# A nanobody against TsaE from Bacteroidota

TsaE is a bacterial protein that helps make threonylcarbamoyladenosine, a modified nucleoside of tRNA. The target here came from Bacteroidota, and the binder was a nanobody of 117 residues.

Target sequence: MEITIKSLDTIHEAAKEFIKGMGKGKVFAFYGKMGAGKTTFIKALCEVLGVEDVITSPTFSLINEYTDGQGNPIYHFDFYRIKKLEEVYDMGYEDYFYSGCLCLLEWPELIEGILPEDVVKITIEEQADGTRKLVCS

Starting nanobody: QVQLQESGGGLVQAGGSLRLSCKASGISEPALAMTWYRQAPGKERELVALILRTGKTHTVDSVKGRFTISRDNVQNTVYLEMNNLKPEDTAVYYCNALWYGLRPDYWGQGTQVTVSS

Modelled complex:
């Protein structure tokens, strides 16, 4: 799956295309440099799924929980500030990753060893013309 | 079977107005997103406007201020109010609706809008 985000005016359309391509995937790990648009895209994705909560990166709390338009939880993680894997064990990450609920992970490279085998890895890169390219592997 | 039925297209003079409608049948749950696209002859299909179930809307710059998208969740219908129409707006207009599930989106048959100078 490859999706081009042409501008902020089309980011919700890109989120629609992502939803169409999600298949049965539940845990999505978003890779990209700071400022590549990970949080901005996750916000648009949650909005299309019917989330009315305020959507921000949970950099300090590690996790935010949202409710989608069907009443299902969405778990949004940011691992940027972890120093030791014990912090992730202490939060009880397995209760989220194996819940069957949608999990959206920012900065997953710091927890590579505990990602589930069926994780879907997403890379977001800024292009020379200022657009973003989202690639699933 | 979920079906999208578009209506309201036609021939109109430049500066005129049209109201497009798209009704979803075969499903009572409101769509996550309803979207209008258009395609002029020989061109790629392009986004016009999108409305989420939450009521949040997005309209592309080329029609901003002239076109307004709205929806009626009771009738499961999306509208496109098109004002101050220009010949450049001539296209087939397509309705698209997204539900999260086994078939995530659906397309209408399209309705022709022709704007004469």
């Amino acid at each position: 799956m490859e999706i081009t985000i042409k501008s902020l005016d089309t980011i919700h359309e890109a989120a629609k295309e992502f939803i169409k391509g999600m298949g049965k995937g539940k845990v999505f790990a978003f890779y990209g440099k700071m400022g590549a648009g990970k949080t901005t895209f996750i916000k648009a994705l949650c909005e299309v799924l019917g989330v009315e909560d305020v959507i921000t990166s949970p950099t300090f709390s590690l996790i935010n929980e949202y409710t989608d338009g069907q009443g299902n939880p969405i778990y949004h993680f940011d691992f940027y500030r972890i120093k030791k894997l014990e912090e992730v064990y202490d939060m009880g990450y397995e209760d989220y990753f194996y819940s069957g609920c949608l999990c959206l992970l920012e900065w997953p490279e710091l927890i590579e060893g505990i990602l589930p085998e069926d994780v879907v890895k997403i890379t977001i890169e800024e292009q020379a013309d200022g657009t973003r390219k989202l690639v699933c592997s | 079977q979920v079906q999208l039925q578009e209506s309201g297209g036609g021939l109109v003079q430049a500066g005129g107005s049209l109201r497009l409608s798209c009704k979803a049948s075969g499903i009572s749950e409101p769509a996550l997103a309803m979207t209008w696209y258009r395609q002029a002859p020989g061109k790629e299909r392009e986004l016009v406007a999108l409305i989420l179930r939450t009521g949040k809307t997005h309209t592309v710059d080329s029609v901003k201020g002239r076109f307004t998208i709205s929806r009626d969740n009771v009738q499961n219908t999306v509208y496109l109010e098109m004002n101050n129409l220009k010949p450049e707006d001539t296209a087939v207009y397509y309705c698209n609706a997204l539900w999260y599930g086994l078939r995530p989106d659906y397309w209408g048959q399209g309705t022709q809008v022709t704007v004469s100078s």

The site centred on two helical stretches of the target. One ran from H12 to M22 and mixed charged side chains, including E13, K16 and K20, with the nonpolar I19. The other presented E47, V48 and L49. Loop residues such as D9, G23, G69 and Q70 formed the rim. Numbering is sequential along each chain and follows no antibody convention.

All structures and binding changes were computed rather than measured, and reflect a model's assessment of each interface. Each mutant was made from the best design up to that point, called the template, and compared with it.

## D105N

In the binder's CDR3, D105 lay against target K20 and formed a salt bridge with it. Under the D105N mutation, interaction with the target was predicted to be strongly disfavoured, and the template was kept. The mutant could not be placed reliably on the target. Asparagine has nearly the shape of aspartate but no charge, which suggested that the ion pair helped anchor the loop.

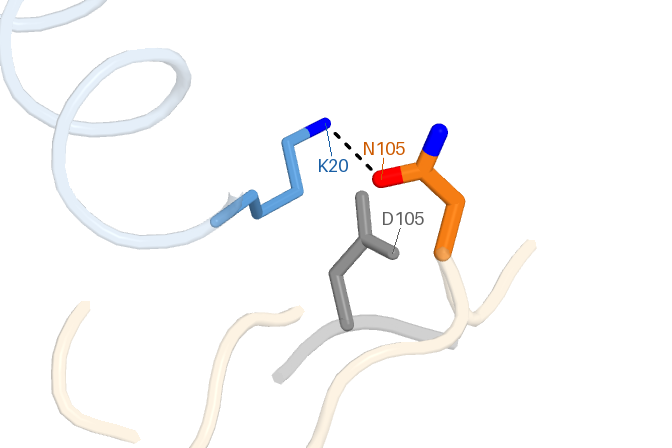
D105N is shown with target K20, with the old side chain in gray, the new one in orange and the target in blue. Throughout, dashed lines are the polar contacts of just the one model drawn; some don't hold up in repeat predictions, and the text doesn't count them.

## L32S

Binder L32, in CDR1, rested on target L49. The predicted effect of L32S was a large reduction in target engagement, and serine was not adopted. No dependable bound arrangement emerged. A small, polar side chain probably could not replace the hydrophobic contact between two leucines.

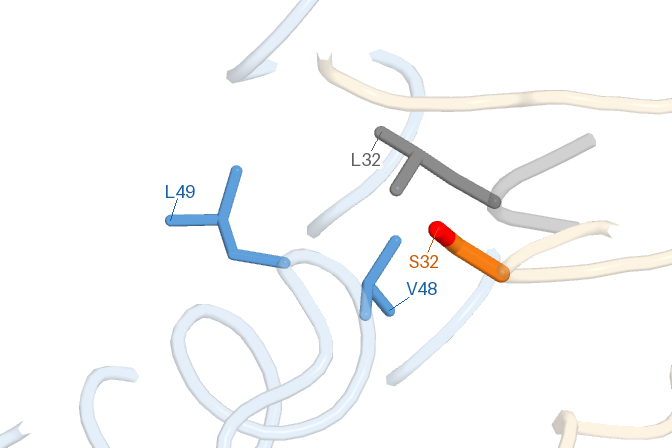
L32S is shown with target V48 and L49.

## P104R

P104, in the binder's CDR3, sat against target K20. With P104R, modelled binding improved greatly, and this mutant became the template.

The arginine only grazed K20, and the new contacts arose elsewhere. Binder R103 made a hydrogen bond to the backbone of target G23, and binder L32 extended its reach to target V48. Since proline restricts the backbone, its removal may have let CDR3 settle into a better position. Whether arginine in particular was needed remained untested.

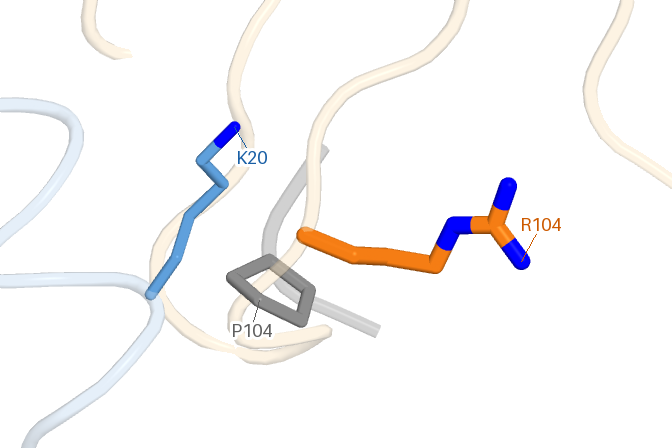
P104R is shown with target K20.

## L52V

In CDR2, binder L52 lay across target E47 and V48. Under L52V, the interaction was predicted to be disfavoured, so leucine stayed. Valine kept the contact with V48 but lost E47, while binder L50 came against target K16. The shorter side chain apparently covered too little of the helix, and the added contact did not compensate.

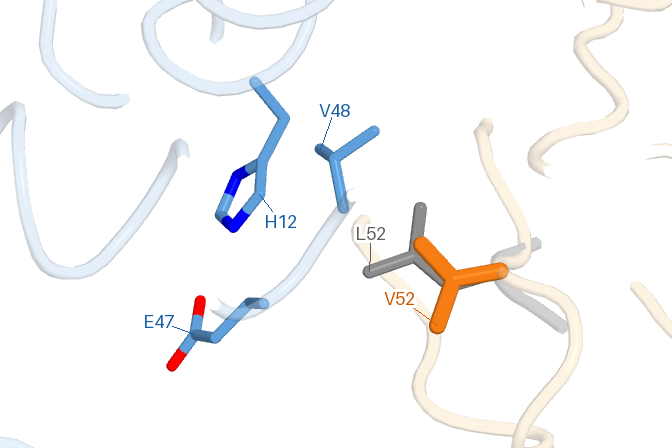
L52V is shown with target H12, E47 and V48.

## T57I

Binder T57, also in CDR2, had no persistent contact with the target. The effect of T57I left predicted engagement comparable to that of the template, which was retained. Isoleucine found no lasting partner either, so its extra nonpolar surface presumably had nothing on the target to cover.

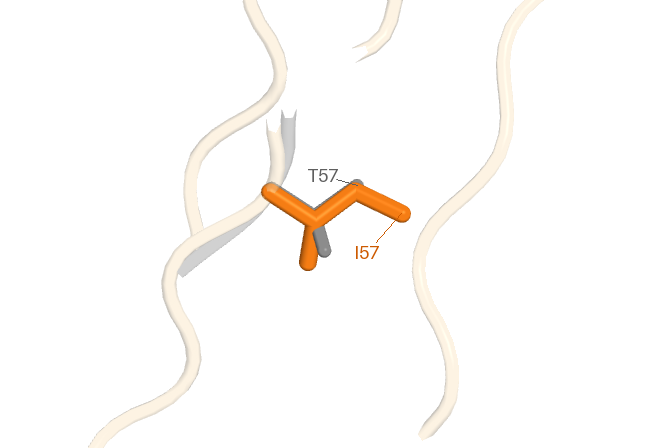
T57I is shown, with no target residue near enough to be drawn.

## Y100L

The binder's Y100, in CDR3, leaned on target I19 and L49. Modelled binding worsened sharply with Y100L, and the mutation was dropped.

Leucine left both partners and lay against target Q70. Binder R103 gained a contact with target M22, but binder L32 lost its hold on V48. The penalty may have come from this wider rearrangement, and did not by itself establish a need for an aromatic ring.

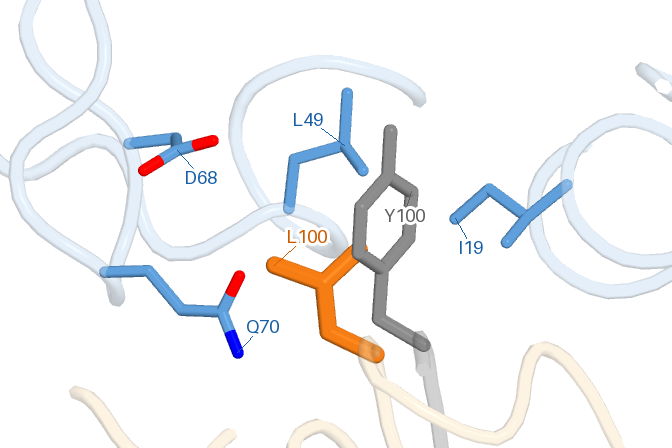
Y100L is shown with target I19, L49, D68 and Q70.

## L102T

L102, in the binder's CDR3, did not consistently touch the target. Under L102T, the interaction was predicted to be favoured, and the mutant became the template, carrying P104R with it.

Threonine also stayed clear of the target, and the hydrogen bond from binder E29 to target Q70 disappeared. The contacts therefore did not explain the gain. A small, polar residue may simply have suited the loop better.

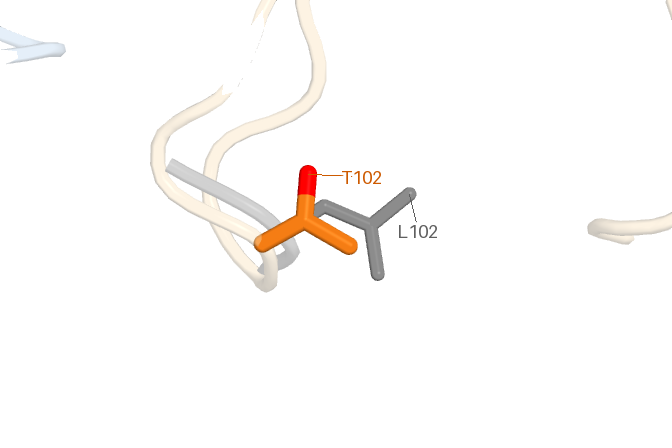
L102T is shown, with no target residue within drawing range.

## L32W

Binder L32 now covered both V48 and L49 of the target. The computed effect of L32W was a steep fall in engagement, and leucine was retained.

Tryptophan kept L49, lost V48 and reached the target loop at G69 and Q70. Elsewhere, binder H58 moved from target D9 to H12, and binder R103 met target M22. The indole was probably too bulky for the leucine's place, and its displacement seemed to shift distant parts of the interface.

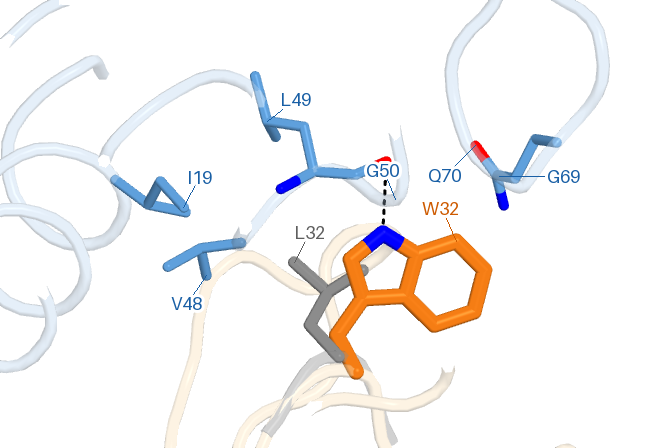
L32W is shown with target I19, V48, L49, G50, G69 and Q70.

## Y100E

In this template, binder Y100 rested on target L49. Predicted binding held about steady with Y100E, and the template was unchanged.

Glutamate gave up L49 and lay near the like charge of target D68, yet no clear penalty followed. Tyrosine was thus apparently dispensable here. Unlike leucine, glutamate left the contact between binder L32 and target V48 intact, which might account for the difference, although the two mutants came from different templates.

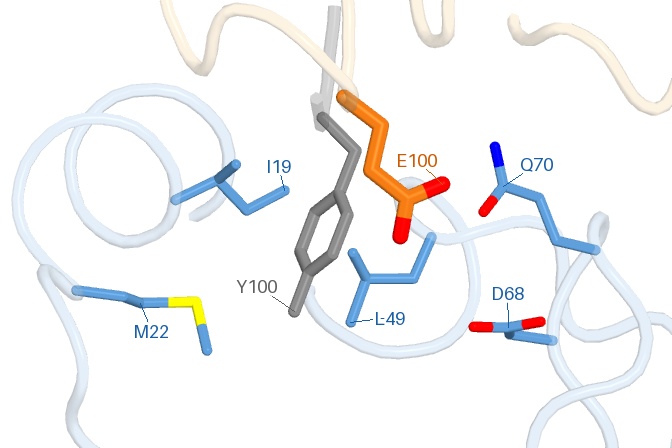
Y100E is shown with target I19, M22, L49, D68 and Q70.

## G101T

Binder G101, in CDR3, made no stable contact with the target. Under G101T, the interaction was expected to be essentially unaffected, and glycine was kept. Threonine merely brushed target Q70. The loop appeared to accommodate a side chain here without gaining anything from it.

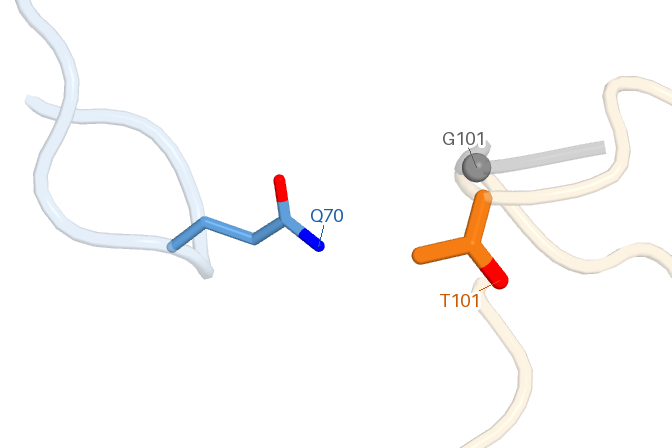
G101T is shown with target Q70.

## L98Y

L98, in the binder's CDR3, nestled against target K16, I19 and K20. The predicted effect of L98Y was greatly reduced engagement, and the mutation was discarded. The model gave no trustworthy placement for this mutant. Leucine suited a surface formed by an isoleucine and the nonpolar stems of lysines, where a longer, rigid ring probably had no room.

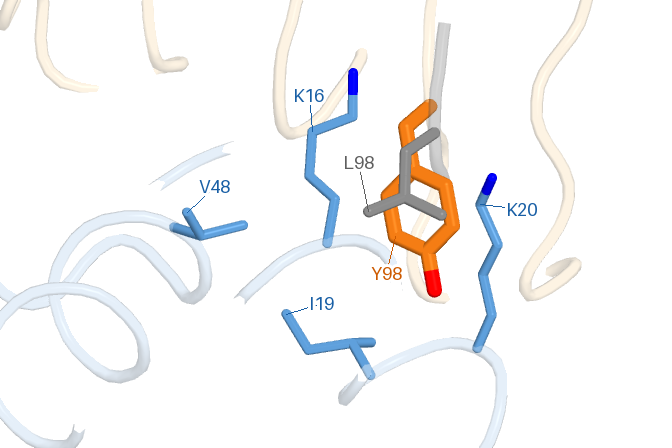
L98Y is shown with target K16, I19, K20 and V48.

## K56Y

Binder K56, in CDR2, lay along target E47 and formed a salt bridge with it. Modelled binding stayed roughly level with K56Y, so the template stood. Tyrosine abandoned E47 and settled against target H12. Either the new contact offset the loss or the salt bridge had contributed little, in contrast to the apparent importance of the one at binder D105.

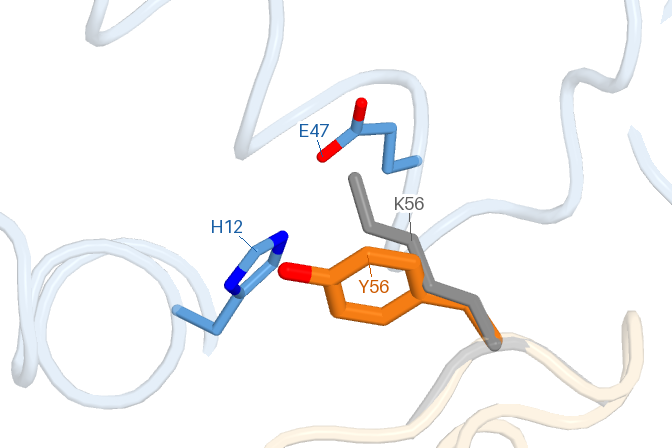
K56Y is shown with target H12 and E47.

## A33M

In CDR1, binder A33 touched only target K16. Under A33M, the interaction was predicted to be favoured, and this mutant became the template.

Methionine spanned target H12, K16 and V48, linking the two helices. Binder L52 gained a contact with H12, and binder D105 added a salt bridge with K16. Hydrogen bonds from binder T35 and Y37 to K16 were lost, as was that from binder H58 to the backbone of target D9. The flexible side chain probably filled space that alanine had left empty, and together with the new ion pair this seemed to outweigh the losses.

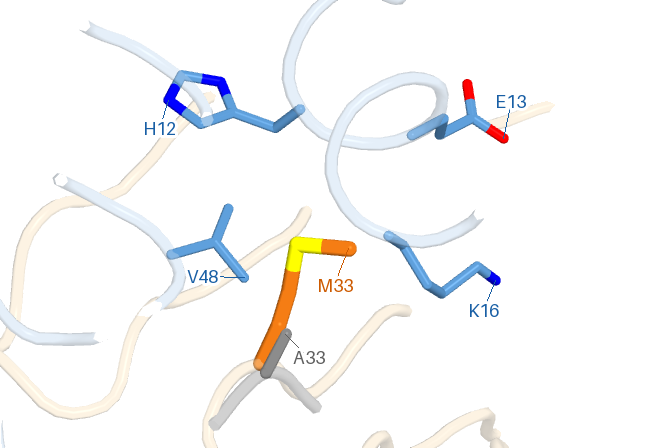
A33M is shown with target H12, E13, K16 and V48.

## K56R

Binder K56 still lay against target E47 and paired with its charge. With K56R, computed engagement was comparable to that of the template, and lysine remained.

Arginine preserved both the packing and the salt bridge. Binder L52 lost target H12 and binder R53 lost its hydrogen bond to the backbone of target G69, while binder R103 moved away from the like charge of target K26. These shifts were apparently minor or cancelled out.

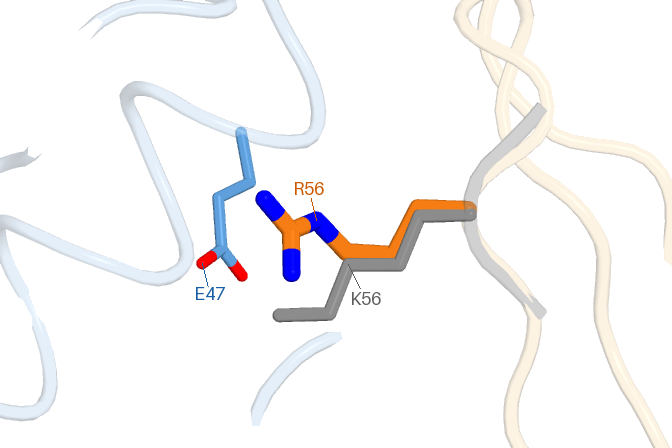
K56R is shown with target E47.

## L32Y

Binder L32 continued to cover target V48 and L49. Predicted binding worsened with L32Y, and the mutation was not kept.

Tyrosine retained L49 and made a hydrogen bond to target Q70, while binder Y100 regained target I19. Like tryptophan, however, it lost V48. With serine also disfavoured, the position seemed to call for a nonpolar side chain of about leucine's size.

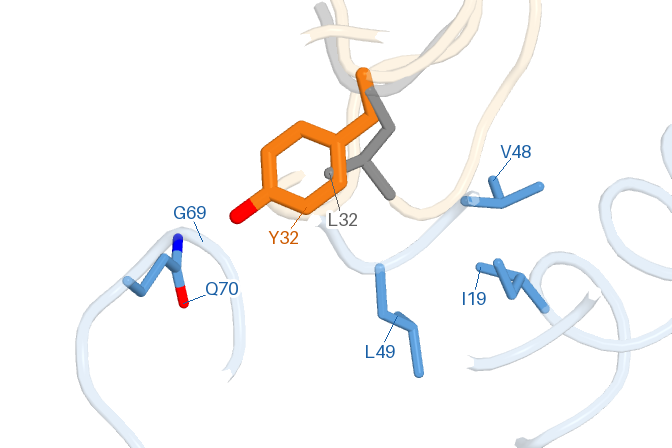
L32Y is shown with target I19, V48, L49, G69 and Q70.

## The resulting design

The best design combined A33M, L102T and P104R. It was predicted to bind far better than the starting nanobody, and its interface was modelled with confidence.

Final nanobody: QVQLQESGGGLVQAGGSLRLSCKASGISEPALMMTWYRQAPGKERELVALILRTGKTHTVDSVKGRFTISRDNVQNTVYLEMNNLKPEDTAVYYCNALWYGTRRDYWGQGTQVTVSS

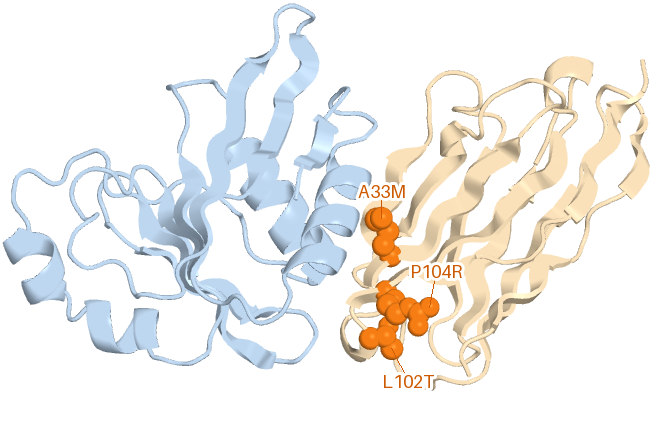
The final complex is shown with the target in pale blue, the binder in pale orange and the side chains that differ from the start as orange spheres.

## What the target asked of a binder

The predictions favoured aliphatic side chains fitted closely to the two helices. These were leucine at binder position 32 for target V48 and L49, methionine at 33 for H12, K16 and V48, leucine at 52 for H12, E47 and V48, and leucine at 98 for K16 and I19. They also favoured a negative charge at binder position 105, facing target K16 and K20. Binder Y37, N96, R53 and R103 supplied surrounding hydrogen bonds, but were never varied.

In CDR3, threonine at 102 and arginine in place of proline at 104 were preferred, probably for indirect reasons. Binder positions 56, 57 and 101 tolerated the substitutions tried, and 100 accepted glutamate but not leucine. The changes to avoid, as modelled, were aromatic rings at 32 or 98, smaller side chains at 32 or 52, and loss of the charge at 105.